Scientist: How does a small helical protein grip a surface where leucines and valines lie among arginines and an aspartate? That is the problem posed by this sigma factor-like helix-turn-helix DNA-binding protein from Aciditerrimonas ferrireducens.

The target is: MASGGEGGSDGREGFEAVYRASYSRLVGQLSVVTTSRAEAEEAVQEAFARLWVRWDQVGGYENVEAWVRRVAINVAIGRWRRVMRERALPVASGAAGGPTGPDLDLLRALRRVPVQQRSALVLHHVVGLSVEEAAEELASKPGTVKSWLSRGRASLAGLLGCADDEQGGS

The starting minibinder, 72 residues long, is: SVERIYKALEDAIDRADRKLEETPDDPDARRHYENMKDTLEEAMDSLEDGGEGHYSKTDIIVIIAIFPAILN

This is the structural model for those sequences.
Amino acid sequence: MASGGEGGSDGREGFEAVYRASYSRLVGQLSVVTTSRAEAEEAVQEAFARLWVRWDQVGGYENVEAWVRRVAINVAIGRWRRVMRERALPVASGAAGGPTGPDLDLLRALRRVPVQQRSALVLHHVVGLSVEEAAEELASKPGTVKSWLSRGRASLAGLLGCADDEQGGS
Amino acid sequence: SVERIYKALEDAIDRADRKLEETPDDPDARRHYENMKDTLEEAMDSLEDGGEGHYSKTDIIVIIAIFPAILN
């Protein structure tokens, strides 16, 4: 004999609370990784779809947002690599994107930084993760993350340190 | 050049303020955007000190490259 109430709320309230609290933040962080807001939104949405399926397991974790971010980064990088292998050329479409004035030079410089370096930069400098925590999210060794941070910082300094006109000389 | 960096920081601070106005009931999101705004303001102070404040010139460059993409 079944005895028990059905109806009432399920675990969707917890899921929706996490989604509302973290969606915009994660899209912002993923936009650094993908350099495309549309691709960032797609990756974050896929990550939340996977969270929904696994809510009973993952919803109780100490850091659900970190789980979602890790999945979103993997989705974004994996999808980008598949597209690049198939085309052999950089994405030519989306020429300026939706830029606003001087931000065009900044976003262009960010795009020239390799994706792993961009990912390390956002995790460390924006999310505030230690090198070791960033290494866990990127499935890499701490020494590798240190190298990515050092190279990413140097690359941006070289590209943006000449903030006047890019000189054709040299 | 310094003028472009200054403008990028001002624009980012303005966007952080807009994000704060959009999240009045979310303490975690507000803390996130407040921390970003504090960082932007310290970067601006460091820039005014010729890049010798709390943030090095390289730190400021990283901040202006990353933060606008997040705050967009």

Colleague: Its third helix lies along the greasy part, with salt bridges to the target's Asp103 and Arg153 nearby. The structures are computed, not measured, and each mutation's effect on binding is likewise a computational prediction. Each mutant is built on the incumbent, the best design so far, and compared with it.

Scientist: Take the binder's isoleucine 64 to leucine and phenylalanine 67 to glycine. These third-helix residues touch the target's Leu106 and Val126, respectively.

Colleague: By the model, that mutant is much less likely to bind. No reliable pose emerges. Glycine removes a ring and may loosen the helix, though the leucine could share the blame.

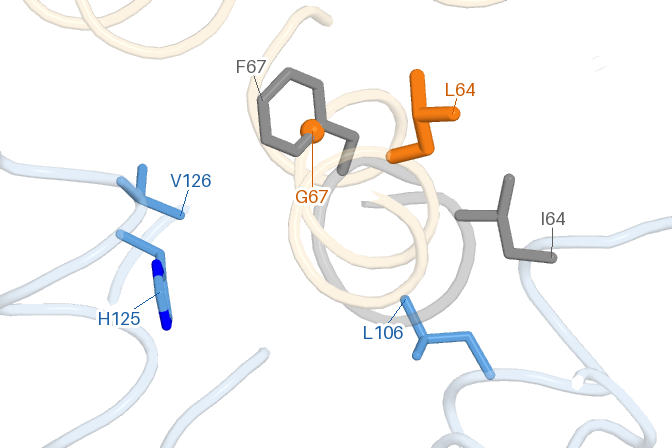
Phenylalanine 67 to glycine and isoleucine 64 to leucine near target Leu106, His125 and Val126, with old side chains gray, new ones orange and target residues blue. Here and below, any dashes link polar atoms that lie close in one sampled model; a bond that most other predictions lack is treated as absent in the text.

Scientist: What about alanine 8 to leucine and valine 62 to asparagine? Ala8, in the first helix, grazes target Leu106, while Val62 rests on target His125 and Arg153.

Colleague: Binding is far less likely, the model says, and the binder's placement is again uncertain. A polar amide may be costly to bury at 62, or leucine may crowd position 8.

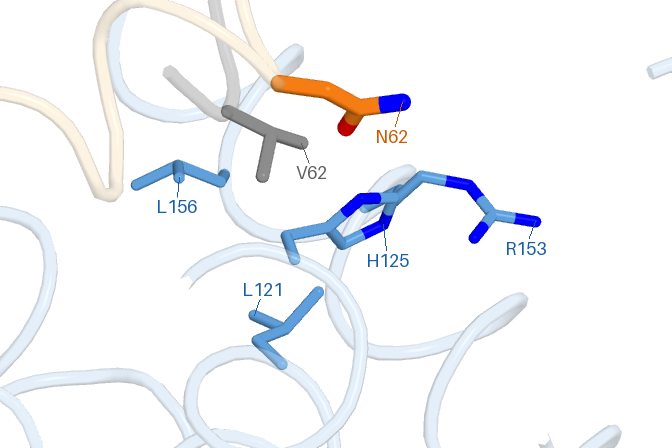
Valine 62 to asparagine, with target Leu121, His125, Arg153 and Leu156.

Scientist: Histidine 32 to glutamate, with alanine 65 to phenylalanine? His32, in the second helix, meets target Arg25, and Ala65, in the third, meets target Leu156.

Colleague: The model finds this mutant more likely to bind, so it becomes the incumbent. Glu32 stays against Arg25, while Phe65 reaches the target's Leu106, Leu156 and Leu160. The binder shifts, bringing its Ile5 and Ile64 onto Leu160 and giving up its Asp59 salt bridge to Arg153. The ring plausibly fills a hollow among the leucines, although glutamate's charge may also help.

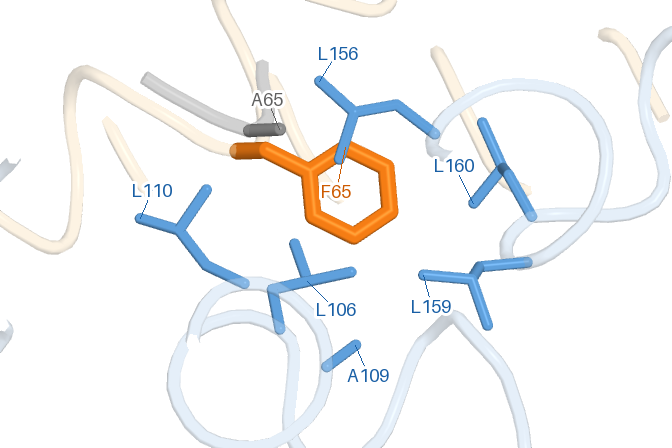
Alanine 65 to phenylalanine, with target Leu106, Ala109, Leu110, Leu156, Leu159 and Leu160.

Scientist: Isoleucine 61 to alanine and phenylalanine 65 to tryptophan? Ile61 lies on target Leu156, Ala157 and Leu160, beside the leucines Phe65 touches.

Colleague: That pair is predicted to be much less likely to bind. Trp65 adds target Ala109, Leu159 and a hydrogen bond to Leu156's backbone, but Ala61 loses Leu160 and the pose moves. The larger ring may displace the helix, or the trimmed isoleucine may leave a gap.

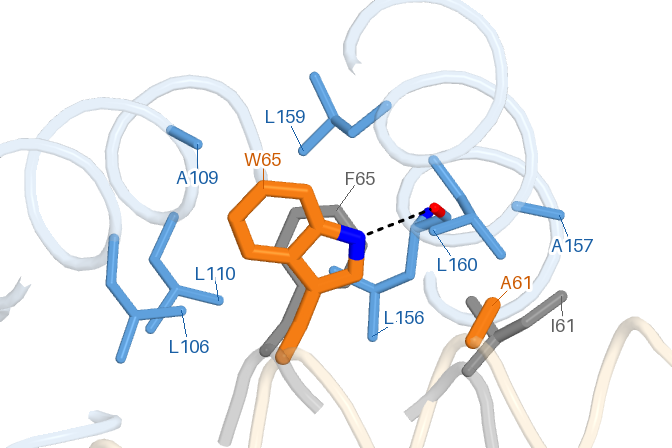
Phenylalanine 65 to tryptophan and isoleucine 61 to alanine, with target Leu106, Ala109, Leu156, Ala157 and Leu160.

Scientist: Aspartate 25 to tyrosine and histidine 54 to lysine? Both sit in binder loops, without lasting target contact.

Colleague: This one is more likely to bind, by the model, and takes over as incumbent. Neither new residue engages the target. The binder's Val62 regains target Arg153 and its Asp28 leaves target Ala21, but the contacts don't explain the gain.

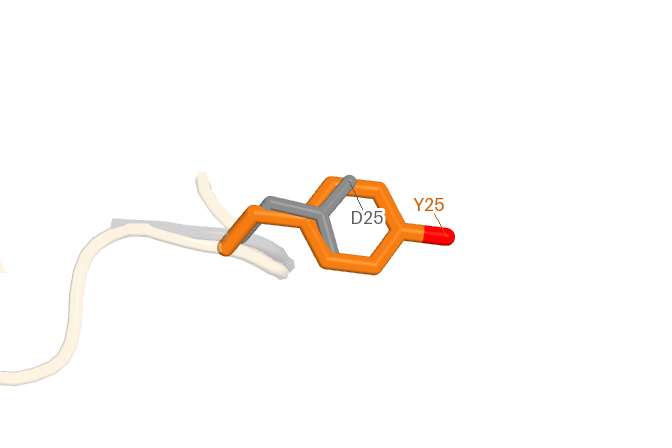
Aspartate 25 to tyrosine, with no target residue near enough to draw.

Scientist: Isoleucine 66 to threonine and isoleucine 70 to valine? In the third helix, Ile66 touches target Val32 and Leu110, and Ile70 covers Gly28, Val32 and Val126.

Colleague: The model rates it less likely to bind. Thr66 trades Leu110 for Val126, and Val70 keeps only Gly28. Shorter side chains, one of them polar, probably cover this greasy patch less well.

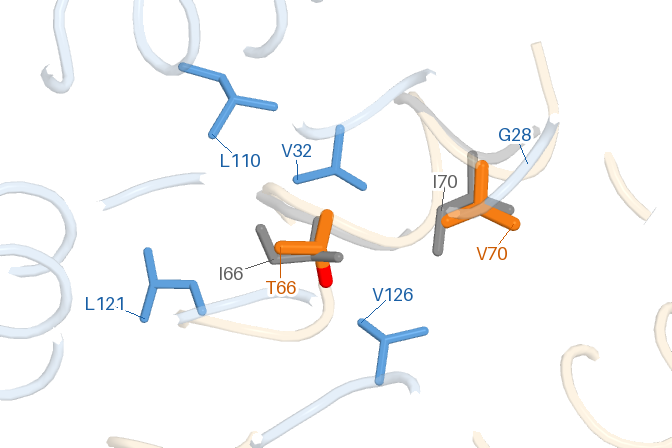
Isoleucine 70 to valine and isoleucine 66 to threonine, with target Gly28, Val32, Leu110, Leu121 and Val126.

Scientist: Aspartate 28 to asparagine and glutamate 32 to leucine, in the second helix? Asp28 only brushes target Arg20 and Ala21, and Glu32 leans on Arg25.

Colleague: Binding becomes more likely in the model, and both mutations join the incumbent. Asn28 hydrogen-bonds to Arg20's backbone and touches Ala21, while Leu32 settles on target Ser24. The binder's Arg4 swaps a salt bridge with target Asp164 for a hydrogen bond to Leu160's backbone. An amide can donate a hydrogen bond where a carboxylate cannot, which may help, but neither mutation is isolated.

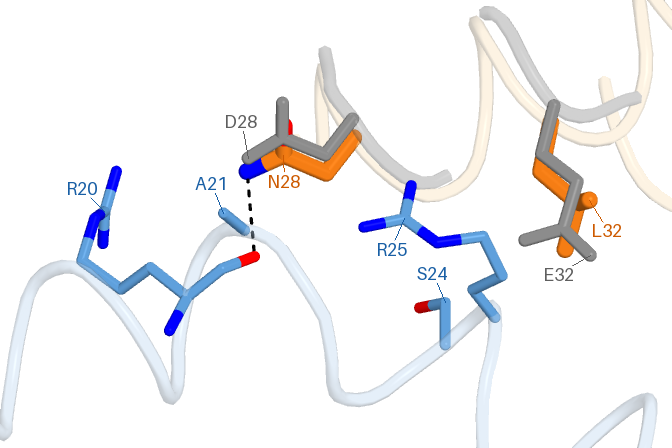
Glutamate 32 to leucine and aspartate 28 to asparagine, with target Arg20, Ala21, Ser24 and Arg25.

Scientist: Tyrosine 6 to arginine and alanine 69 to valine? Tyr6, in the first helix, has no regular target partner; Ala69, in the third, touches target Val32.

Colleague: Much less likely to bind is the model's verdict. Arg6 stays clear of the target and Val69 adds target Ser31, but the binder loses Arg4's hydrogen bond and Leu32's contact with Ser24. Branched valine may wedge the surfaces apart, or losing tyrosine may unsettle the binder's fold.

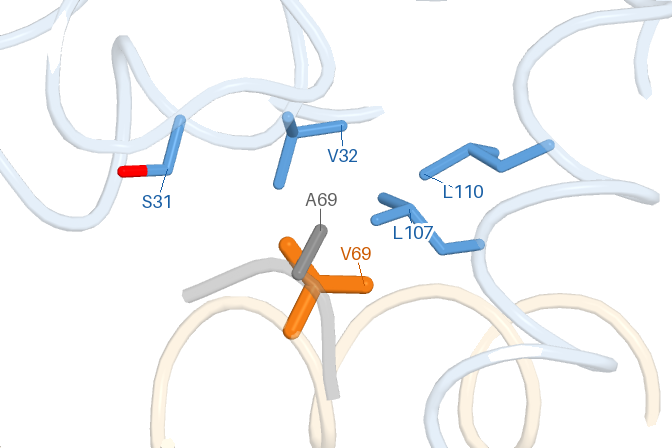
Alanine 69 to valine, with target Ser31, Val32, Leu107 and Leu110.

Scientist: Phenylalanine 67 to isoleucine and alanine 69 to tyrosine? Phe67 now only skims target Val126, and Ala69 sits against Val32.

Colleague: The computed likelihood of binding falls sharply, with no dependable pose. Tyrosine may be too bulky at 69, though both mutants that replace Phe67 fare badly.

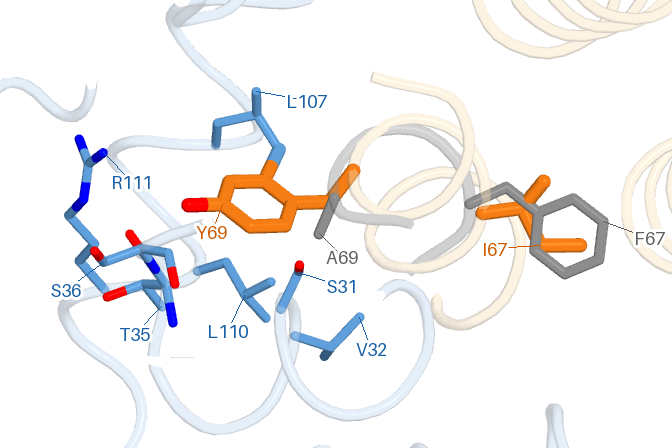
Alanine 69 to tyrosine and phenylalanine 67 to isoleucine, with target Ser31, Val32, Leu107 and Leu110.

Scientist: Threonine 58 to aspartate and phenylalanine 65 to alanine? Thr58, in the third helix, touches target Arg153, and Phe65 spans Leu106, Ala109, Leu156 and Leu160.

Colleague: The model makes this far less likely to bind. Asp58 finds no stable partner, despite the nearby arginine. Ala65 keeps only Leu156, and the binder's Ile5 and Ile61 come off Leu160. An emptied hollow is a plausible cause.

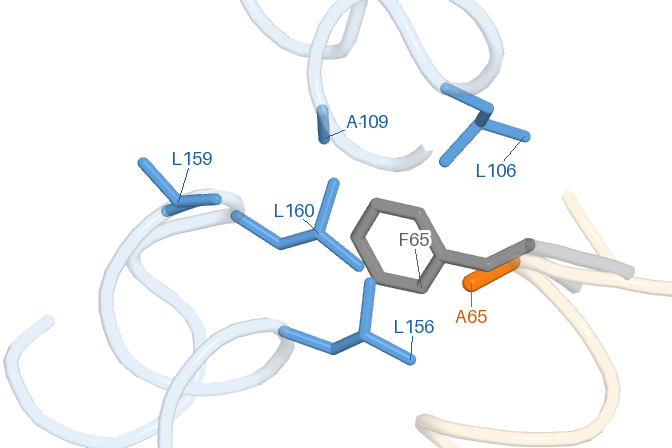
Phenylalanine 65 to alanine, with target Leu106, Ala109, Leu156, Leu159 and Leu160.

Scientist: Threonine 58 to tryptophan and valine 62 to threonine? The old residues lie on target Arg153 and His125, respectively.

Colleague: It is much less likely to bind, according to the model, and docks differently. Trp58 lands on target Arg25 and Gly28, and Thr62 on Val32 and Leu107. Bulk at 58 or polarity at 62 may spoil the original fit.

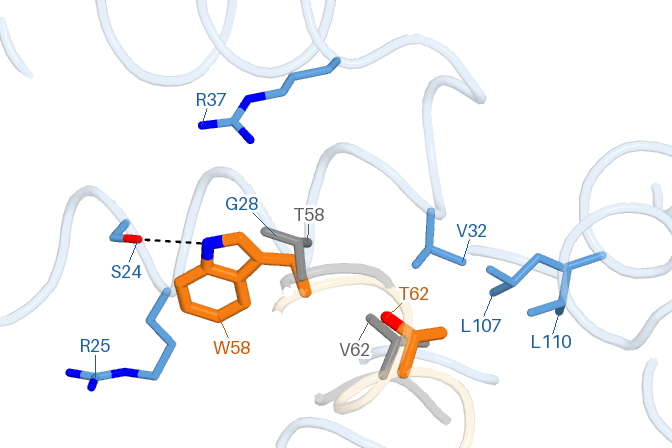
Threonine 58 to tryptophan and valine 62 to threonine, with the old binder laid onto the new pose, near target Arg25, Gly28, Val32 and Leu107.

Scientist: Asparagine 28 to leucine with phenylalanine 65 to alanine? Asn28 bonds to target Arg20's backbone, and Phe65 sits among the target's leucines.

Colleague: Predicted binding is far less likely, and no convincing pose appears. Leucine's side chain cannot make that hydrogen bond and alanine cannot fill the hollow, so both losses may count.

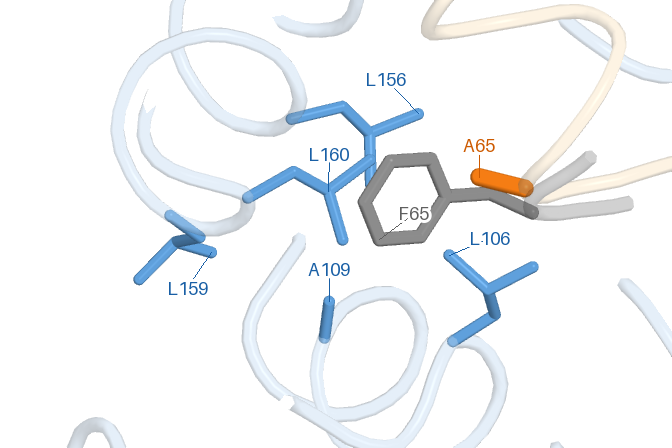
Phenylalanine 65 to alanine, shown with target Leu106, Ala109, Leu156, Leu159 and Leu160.

Scientist: Leucine 32 to glutamate and alanine 69 to valine? Leu32 touches target Ser24, and Ala69 target Val32.

Colleague: By the model, the likelihood of binding drops steeply. Glu32 returns to Arg25, and Val69 leaves Val32 for target Ser31 and Leu110. Earlier incumbents tolerate Glu32, so suspicion falls more on the valine.

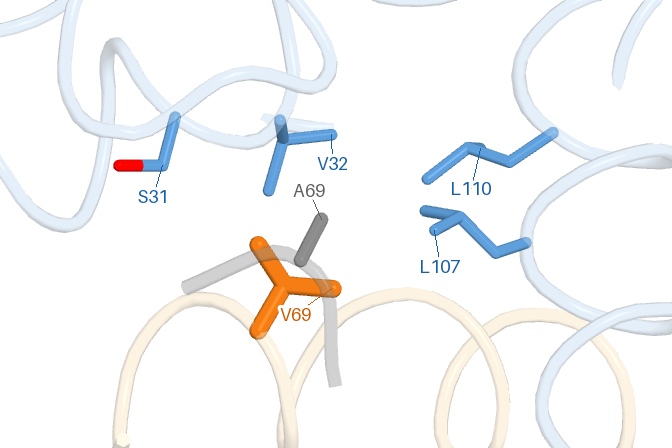
Alanine 69 to valine, shown with target Ser31, Val32, Leu107 and Leu110.

Scientist: Threonine 58 to aspartate and asparagine 72 to glutamine? Thr58 meets target Arg153, while Asn72, at the binder's tip, grazes Arg37 and Leu107.

Colleague: The model finds it about as likely to bind, so the incumbent stays. Asp58 loses Arg153, and the longer Gln72 settles against Arg37 and Leu107. Unless those effects cancel, aspartate is tolerated, which points to losing Phe65 as the trouble in the earlier Asp58 mutant.

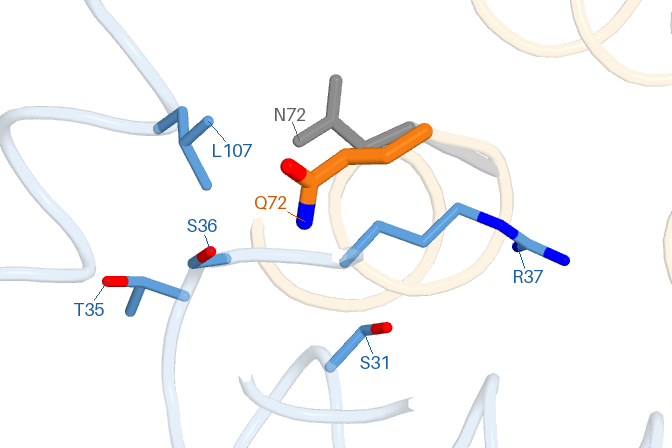
Asparagine 72 to glutamine, with target Ser31, Thr35, Ser36, Arg37 and Leu107.

Scientist: Arginine 15 to lysine and lysine 19 to glutamine, in the first helix? Arg15 forms a salt bridge with target Asp103, and Lys19 sits near the like-charged target Arg37.

Colleague: This mutant is much less likely to bind, by the model. Lys15 keeps the bridge and Gln19 removes the repulsion, while the binder's Arg4 switches from Leu160's backbone back to Asp164. Those contacts hardly account for so large a fall.

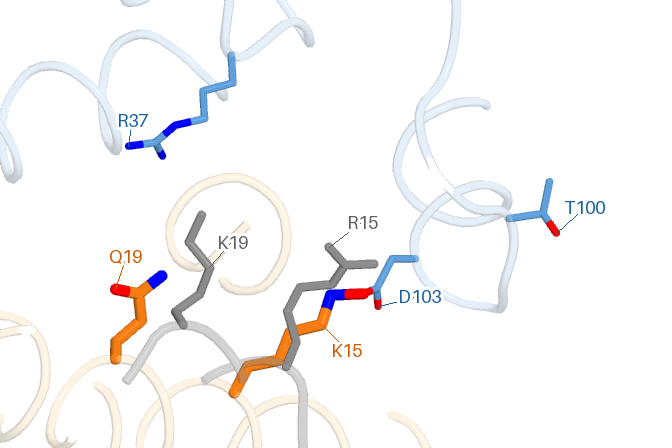
Arginine 15 to lysine and lysine 19 to glutamine, with target Arg37, Thr100 and Asp103.

Scientist: Phenylalanine 65 to tyrosine and alanine 69 to valine? Phe65 touches target Leu106, Ala109, Leu156 and Leu160, and Ala69 touches Val32.

Colleague: Binding is far less likely in the prediction. Tyr65 loses Leu160, and its hydroxyl may suit the leucines poorly. Val69 spreads onto target Ser31, Leu107 and Leu110, while Arg4's hydrogen bond and Leu32's contact disappear. Every Val69 mutant fares badly, suggesting little room there, though each carries another mutation.

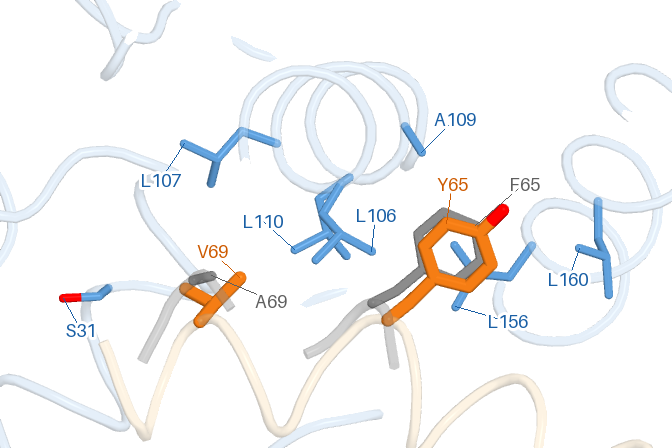
Phenylalanine 65 to tyrosine and alanine 69 to valine, with target Ser31, Leu106, Leu107, Ala109, Leu110, Leu156 and Leu160.

Scientist: Which design comes out best overall?

Colleague: The incumbent carrying Tyr25, Asn28, Leu32, Lys54 and Phe65. By the model it is far more likely to bind than the start, and its interface is confidently predicted.

Its sequence is: SVERIYKALEDAIDRADRKLEETPYDPNARRLYENMKDTLEEAMDSLEDGGEGKYSKTDIIVIIFIFPAILN

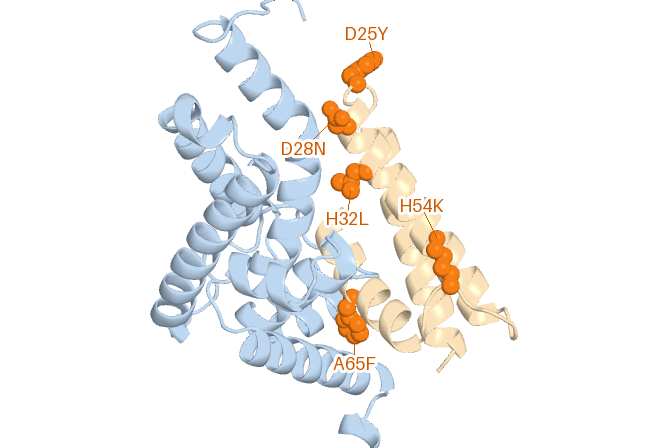
The whole final complex, with the target pale blue, the binder pale orange and side chains that differ from the start as orange spheres.

Scientist: So what does this target want from a binder?

Colleague: The predictions favor a closely fitted hydrophobic third helix. Phenylalanine at 65 sits among the target's Leu106, Leu156 and Leu160, supported by the binder's Ile61, Ile64 and Ile5. Val62 meets target His125, Ile66 and Ile70 cover target Val32, and position 69 appears to need something as small as alanine.

Around that core, they favor Asn28 and Arg4 bonding to target backbone, Leu32 against target Ser24, and Arg15 paired with target Asp103. They disfavor mutants that shrink or enlarge 65, enlarge 69, replace Phe67, or put polar side chains at 62 or 66. These mutations all come in pairs, so individual preferences remain inferences, but added contacts alone do not make binding more likely in the model.